# Fitting a nanobody to a Rickettsia TfoX/Sxy protein

A valine on one of the target's strands sat at the meeting point of the starting nanobody's binding loops, with nonpolar side chains gathered around it and an arginine holding its backbone. Our target was a TfoX/Sxy family protein from Rickettsia, possibly just one domain of it.

Target sequence: MFGGYGIYKGGVMIGIIKSNELYFKSDLSTYEYFQSFGSEPFVYQSKGKLVTLSYWKVLSEIMEDQELLGKWFKLALNAAINSQKKK

Starting nanobody: QVQLQESGGGLVQAGGSLRLSCAASGSGYRIVAMGWYRQAPGKEREFVATITSGGRTDYADSVKGRFTISRDNAKNTVYLQMNSLKPEDTAVYYCAVLVLSRYSPDYGINYWGQGTQVTVSS

Modelled complex:
Amino acid sequence: MFGGYGIYKGGVMIGIIKSNELYFKSDLSTYEYFQSFGSEPFVYQSKGKLVTLSYWKVLSEIMEDQELLGKWFKLALNAAINSQKKK
Amino acid sequence: QVQLQESGGGLVQAGGSLRLSCAASGSGYRIVAMGWYRQAPGKEREFVATITSGGRTDYADSVKGRFTISRDNAKNTVYLQMNSLKPEDTAVYYCAVLVLSRYSPDYGINYWGQGTQVTVSS
Repeated sequence: MFGGYGIYKGGVMIGIIKSNELYFKSDLSTYEYFQSFGSEPFVYQSKGKLVTLSYWKVLSEIMEDQELLGKWFKLALNAAINSQKKK
Repeated sequence: QVQLQESGGGLVQAGGSLRLSCAASGSGYRIVAMGWYRQAPGKEREFVATITSGGRTDYADSVKGRFTISRDNAKNTVYLQMNSLKPEDTAVYYCAVLVLSRYSPDYGINYWGQGTQVTVSS
């Protein structure tokens, strides 16, 4: 447990909230786009090492721009749906 | 390829202080977190503290209030200020750095230092 909250749409987890920070689901098709803004994946410690999850920080500049936020949300939703299909 | 150079270990009396440093060098890797782990003889390596590139920190309960982690992003250097040291803090302290894999940025790679000995005498 990360001590945070999951964000769901249509039964799939599209994001994480931890310590007042929002993270959106990524996949191989979206990570470069998120990274181009200077975003980084969620990090936590587990089993004696540092670990990343495929959820990338929604920067304040994205939160303040409705068009960008909507695009990041749509990308996260698609990434979450595609990830669920693999299982 | 990330190379880690730890420093600052040594022998100190209980109640004393030490400051560990770990500098990361190499080509332009994206470091997303740095931290410290420790291993006492006969025990498993345990988490001490971590700091993300964005400044979020986390601490093991056994060191909260006594240890402070910080970093200088420009120098890719992490520091561990250890105050109010106890004999139980005696261990080899390892620097850990998490970098993003260029082939799968959702999968980070841990790099480890060689360790620096901290010995706290009573």

Residues are numbered sequentially along each chain, not by an antibody scheme, which makes that target valine V43. All structures and effects on binding here were a prediction model's presumably reasonable guesses, not measurements.

## 1. T50D + L100H + R102K

We began with T50D + L100H + R102K, in CDR2 and CDR3, and the modelled interface deteriorated sharply. The binder's L100 had rested on target P41, while its T50 and R102 had only grazed target L50 and Y31, respectively. The variant could not be placed reliably. Polar groups may have suited the proline and leucine poorly, but no single mutation could be blamed.

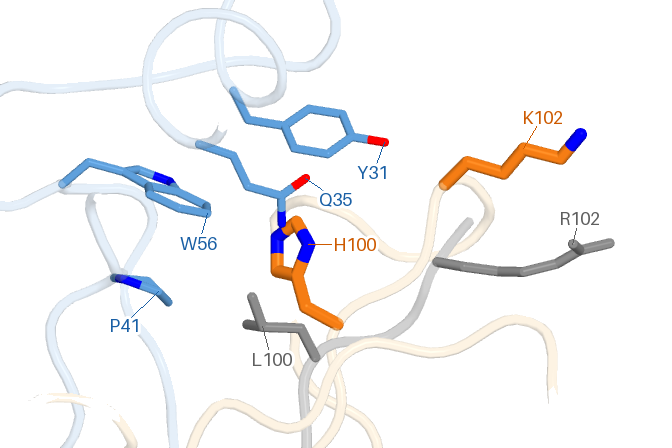
L100H and R102K near target Y31, Q35, P41 and W56, with old side chains in gray, new ones in orange and target residues in blue. Only one of the repeated predictions is pictured each time, with dashes for its possible hydrogen bonds; the text follows the consensus of the predictions, so the two can differ.

## 2. N110R

N110R, in CDR3, was predicted to be strongly deleterious. The asparagine had lain against target L50 and hydrogen-bonded to its backbone; with arginine, no dependable pose emerged. A long, positive side chain was perhaps a poor fit so close to target K49.

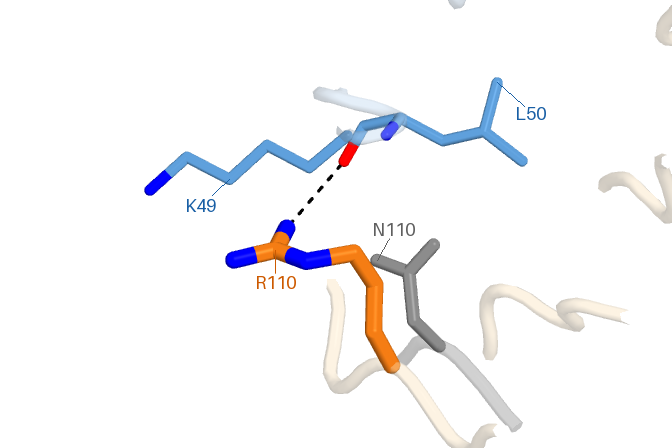
N110R beside target K49 and L50.

## 3. D106L

With D106L, also in CDR3, the modelled interface improved. The aspartate had hydrogen-bonded to target S26 and touched S54. Leucine gave those up to settle against target D27, L28 and Y31, keeping the backbone hydrogen bond to target T52. Elsewhere, binder T50 gained contact with target L50.

A nonpolar side chain probably suited the leucine and aromatic ring of this patch, and it removed a negative charge near target D27. D106L was carried forward.

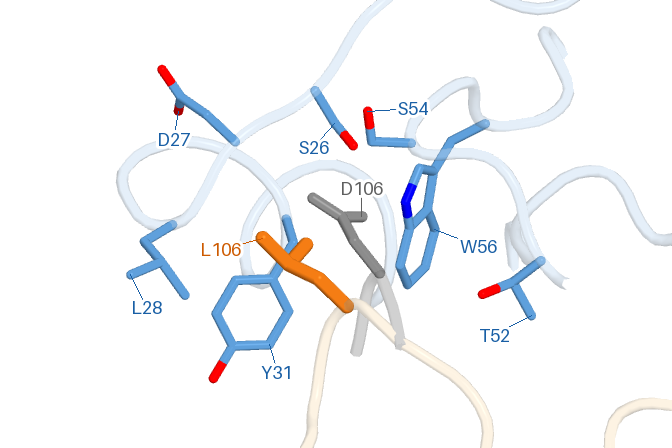
D106L among target S26, D27, L28, Y31, T52 and S54.

## 4. G108Y

Adding G108Y in CDR3 made the modelled interface deteriorate severely. The glycine's backbone hydrogen bond to target T52 gave way to simple packing, and binder L106 lost its hold on target D27, Y31 and T52. The loop apparently needed a very small residue here to bring its main chain close.

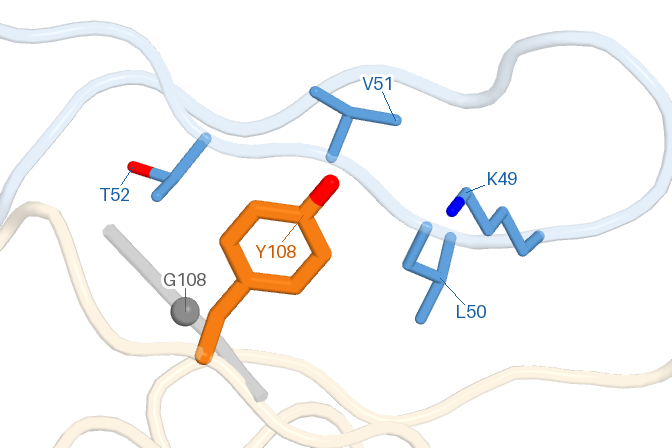
G108Y alongside target K49, L50, V51 and T52.

## 5. R30K + Y107R + G108Y

The combination R30K + Y107R + G108Y was predicted to be highly deleterious. In CDR1, lysine lost the hydrogen bond that R30 had made to target Q35. Binder position 107, already marginal, made no lasting contact as arginine. Y108 again lacked the backbone bond to target T52, and binder L100 came away from target P41 and W56. Since G108Y had done great harm alone, it may have been sufficient here.

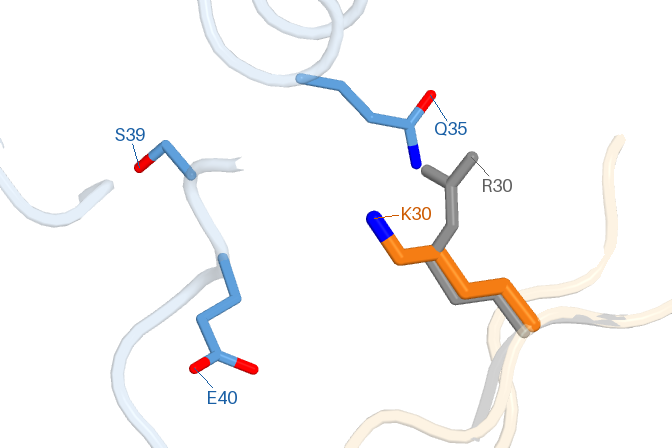
R30K near target Q35, S39 and E40.

## 6. S53G

S53G, in CDR2, was predicted to be neutral. The serine's hydrogen bond to target E40 disappeared, and glycine hardly reached that residue. The bond was seemingly worth little, as often happens where water can take a partner's place. The serine stayed.

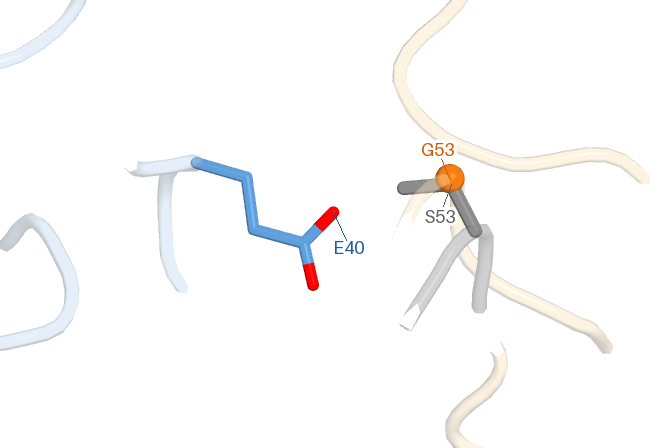
S53G opposite target E40.

## 7. R30L + S53D + L100S

Under R30L + S53D + L100S, spread across the three loops, the modelled interface deteriorated greatly. The hydrogen bonds from binder R30 to target Q35 and from binder S53 to target E40 were lost, and serine did not replace L100 against target P41 and W56. CDR3 also lost its backbone bonds to target T52, despite gains elsewhere. Lost nonpolar cover and an acid facing target E40 were both plausible causes.

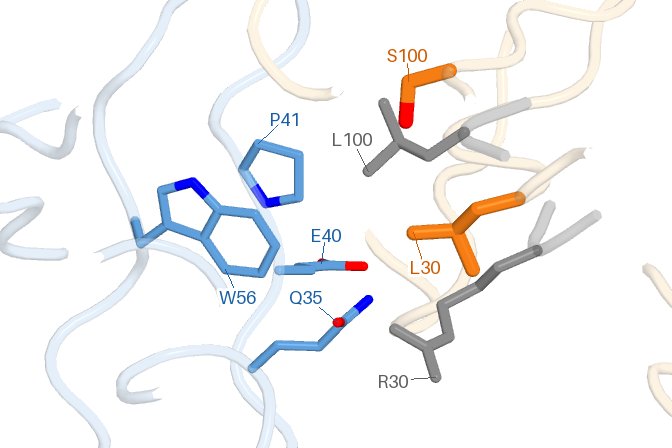
R30L and L100S with target Q35, E40, P41 and W56.

## 8. T52S

T52S, in the binder's CDR2, left the modelled interface about as good as before. Threonine and serine alike only brushed target V43, so the methyl group probably mattered little. Binder R56 picked up target F42 while binder T50 let go of target L50, and the mutation was not kept.

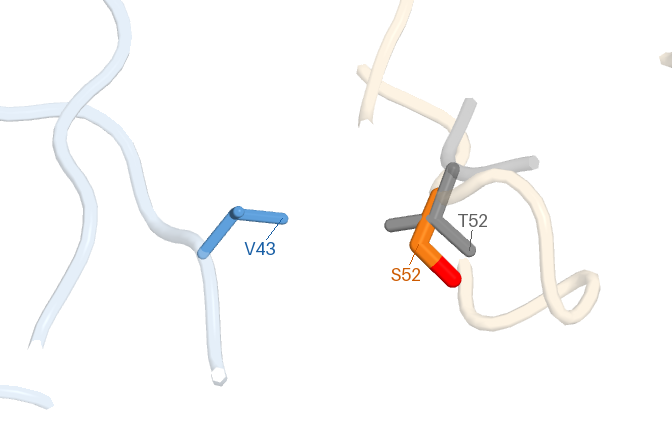
Binder T52S next to target V43.

## 9. N110L

The prediction for N110L was deleterious. Leucine lay against target K49 and L50, but its side chain could not hydrogen-bond to the L50 backbone. In the binder's framework, Y37 lost its bond to target Q45 and W112 its contact with target K49. Nonpolar contact was apparently no substitute for the amide.

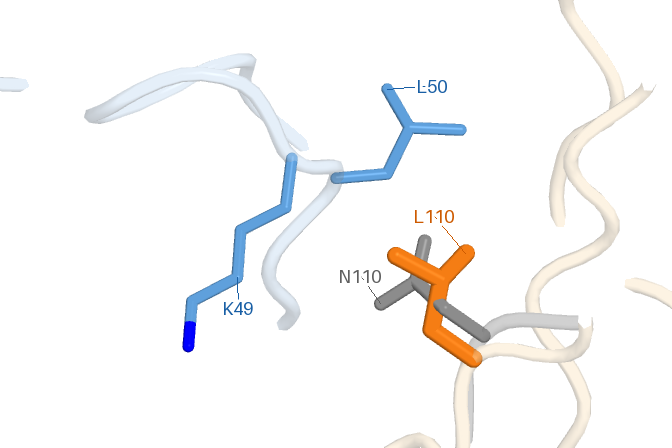
N110L with target K49 and L50.

## 10. N110D

With N110D, the modelled interface deteriorated. Aspartate, nearly the same shape as asparagine, lost the bond to the target's L50 backbone and scarcely met K49 despite their opposite charges. This suggested that the asparagine served as a hydrogen-bond donor, a role a carboxylate cannot fill.

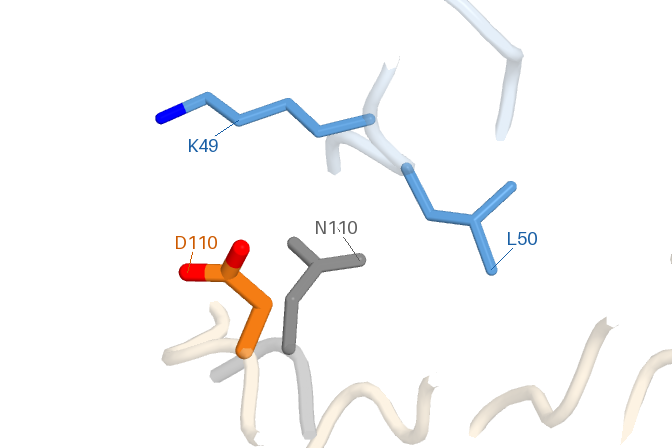
N110D facing target K49 and L50.

## 11. R30S + A33W + G108T

R30S + A33W + G108T was predicted to be severely deleterious. Binder R30 had engaged target Q35, A33 in CDR1 had sat on target V43, and binder G108 had bonded to target T52. Afterwards there was no trustworthy pose to inspect. Crowding at the two small residues was a reasonable suspicion, though the mutations were not tested separately.

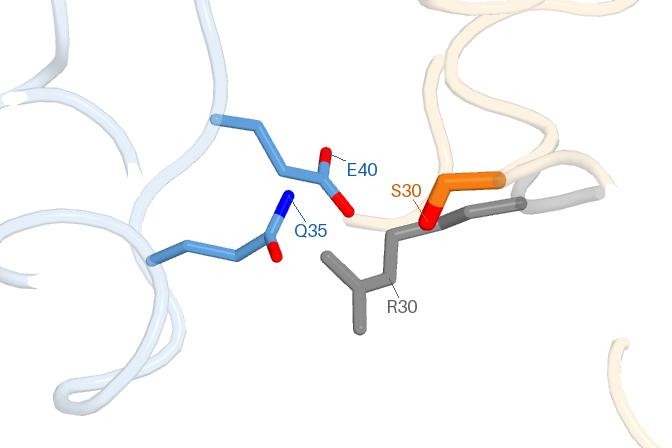
R30S near target Q35 and E40, with the variant laid onto the earlier design's pose.

## 12. P105V

The modelled interface deteriorated with P105V in CDR3. Valine still touched target Y31, as proline had, but its neighbours suffered: binder L106 left Y31, and both L106 and G108 lost their backbone bonds to target T52. Proline's rigid ring may have been holding the loop in shape.

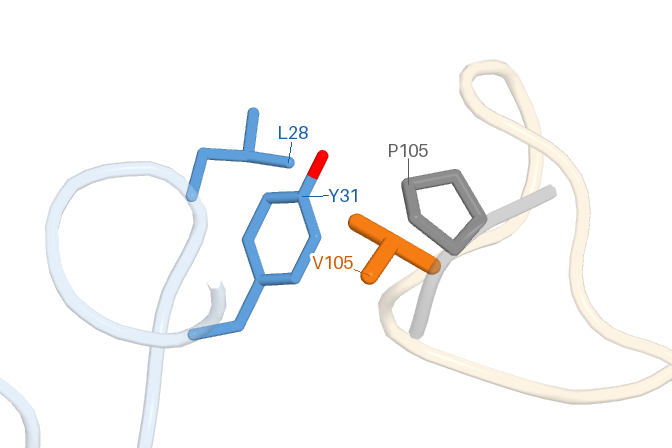
P105V beside target L28 and Y31.

## 13. P105F

P105F was predicted to be deleterious. Phenylalanine reached target D27 and L28 as well as Y31, but binder L106 lost its contact with D27. Farther off, binder R56 swapped the backbone of target V43 for target E21 and Y23. As with valine, proline's shaping of the loop seemed to matter more than the surface a replacement could cover.

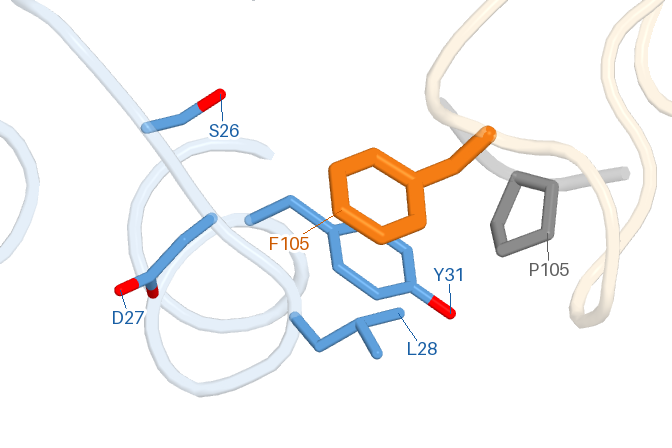
P105F with target S26, D27, L28 and Y31.

## 14. T50Y

T50Y, in CDR2, was predicted to be beneficial. Threonine had reached only target L50. Tyrosine spread across target V43, Y44, Q45 and L50 and hydrogen-bonded to the V43 backbone, while binder V32 gained contact with V43. The broad ring probably filled space over these strands that threonine had left empty. The best design so far now carried T50Y + D106L.

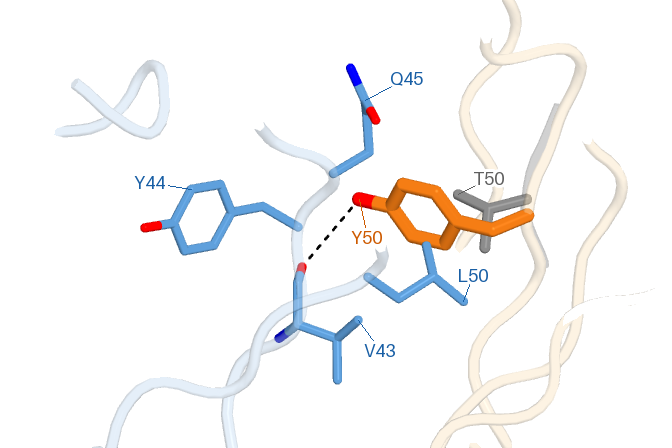
T50Y against target V43, Y44, Q45 and L50.

## 15. T52S

Tried on this new background, the binder mutation T52S was predicted to be neutral. Either side chain merely skimmed target V43, and a contact gained between binder R56 and target F42 again brought no clear advantage. Threonine was retained.

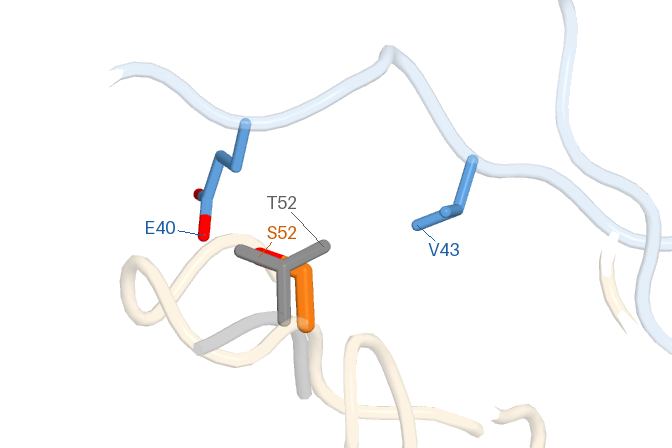
Binder T52S near target E40 and V43.

## 16. V32I + L98I + L100I

With V32I + L98I + L100I, the modelled interface improved. In CDR1, I32 added target E40 to its contacts with P41 and V43. In CDR3, I98 released target V43 but kept L50, V51 and T52, and I100 stayed on target P41 and W56. Framework Y37 gained a bond to the target's L50 backbone, although binder L106 lost its backbone bond to target T52.

Reshaping these side chains while keeping them nonpolar may have given a snugger fit. The credit belonged to the set, and all three were carried forward.

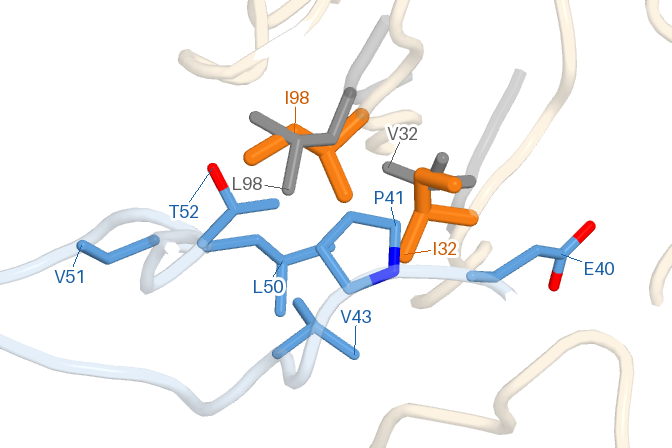
L98I and V32I among target E40, P41, V43, L50, V51 and T52.

## 17. Y50R

Y50R caused a steep deterioration of the modelled interface. In the best design so far, the tyrosine lay across target Y44, Q45 and L50; with arginine, the nanobody found no convincing placement. A flexible, charged side chain was presumably a poor stand-in for the ring on this uncharged patch.

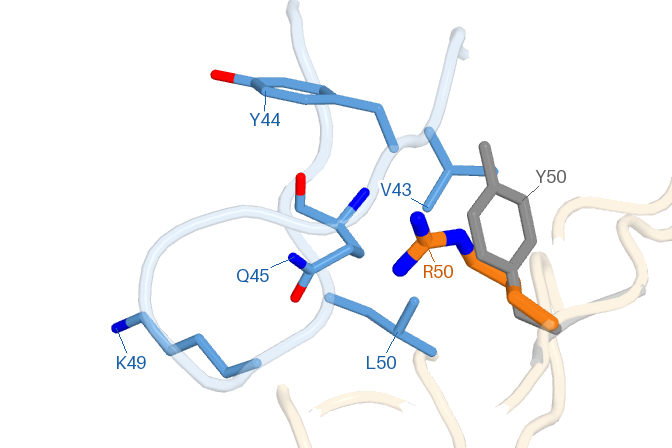
Y50R near target V43, Y44, Q45, K49 and L50, with the variant laid onto the earlier design's pose.

## 18. Y50L + L106V + N110Q

Together, Y50L + L106V + N110Q were predicted to be deleterious. The binder's new leucine kept target Y44 and L50 but missed Q45, and the shorter V106 lost target D27 and Y31 and only grazed L28. Binder Q110 preserved the bond to the target's L50 backbone. Reduced reach at binder positions 50 and 106 was thus a plausible explanation, though neither was isolated.

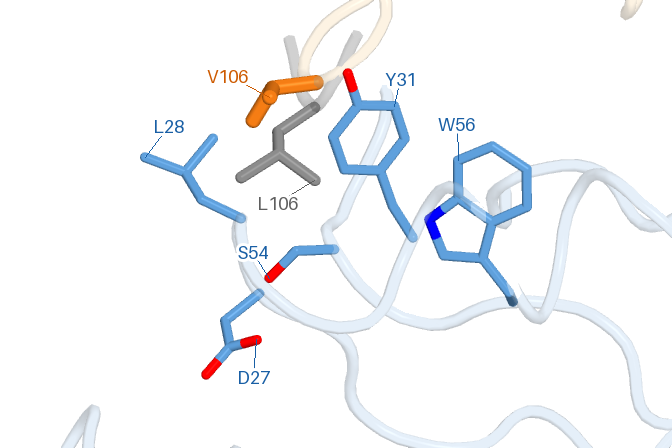
L106V with target D27, L28, Y31, S54 and W56.

## What this target wants from a binder

The best design overall was variant 16, carrying V32I + T50Y + L98I + L100I + D106L. Its modelled interface was confidently predicted and greatly improved over the start.

Final sequence: QVQLQESGGGLVQAGGSLRLSCAASGSGYRIIAMGWYRQAPGKEREFVAYITSGGRTDYADSVKGRFTISRDNAKNTVYLQMNSLKPEDTAVYYCAVIVISRYSPLYGINYWGQGTQVTVSS

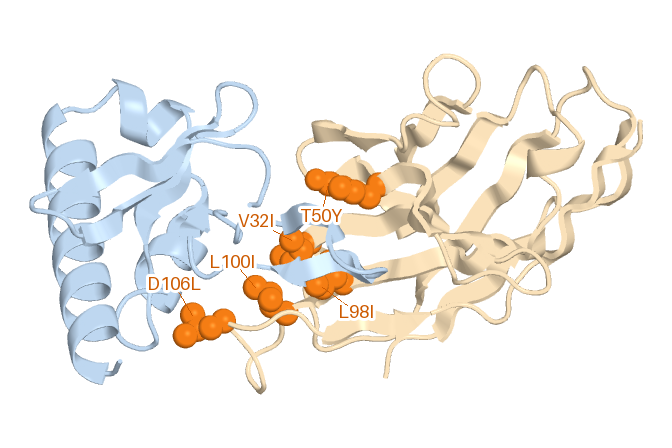
The whole final complex, with the target in pale blue, the binder in pale orange and side chains that differ from the start as orange spheres.

So what should we take away? The predictions favored nonpolar side chains with enough reach: a tyrosine at binder position 50 across target Y44, Q45 and L50, and a leucine at 106 against target D27, L28 and Y31. Isoleucines at 32, 98 and 100 were favored as a group, covering the target around P41, V43, L50 and W56.

They also favored keeping CDR3's proline at 105, its glycine at 108 for a close backbone approach to target T52, and its asparagine at 110 for the bond to the target's L50 backbone. Framework Y37, F47 and W112 met target Q45 and K49 but were never varied, while binder positions 52 and 53 tolerated smaller residues.

The changes to avoid, by these predictions, were bulk at binder position 108, charge at 50 or 110, a purely nonpolar side chain at 110, and replacing the proline at 105, even with a residue that touched more of the target.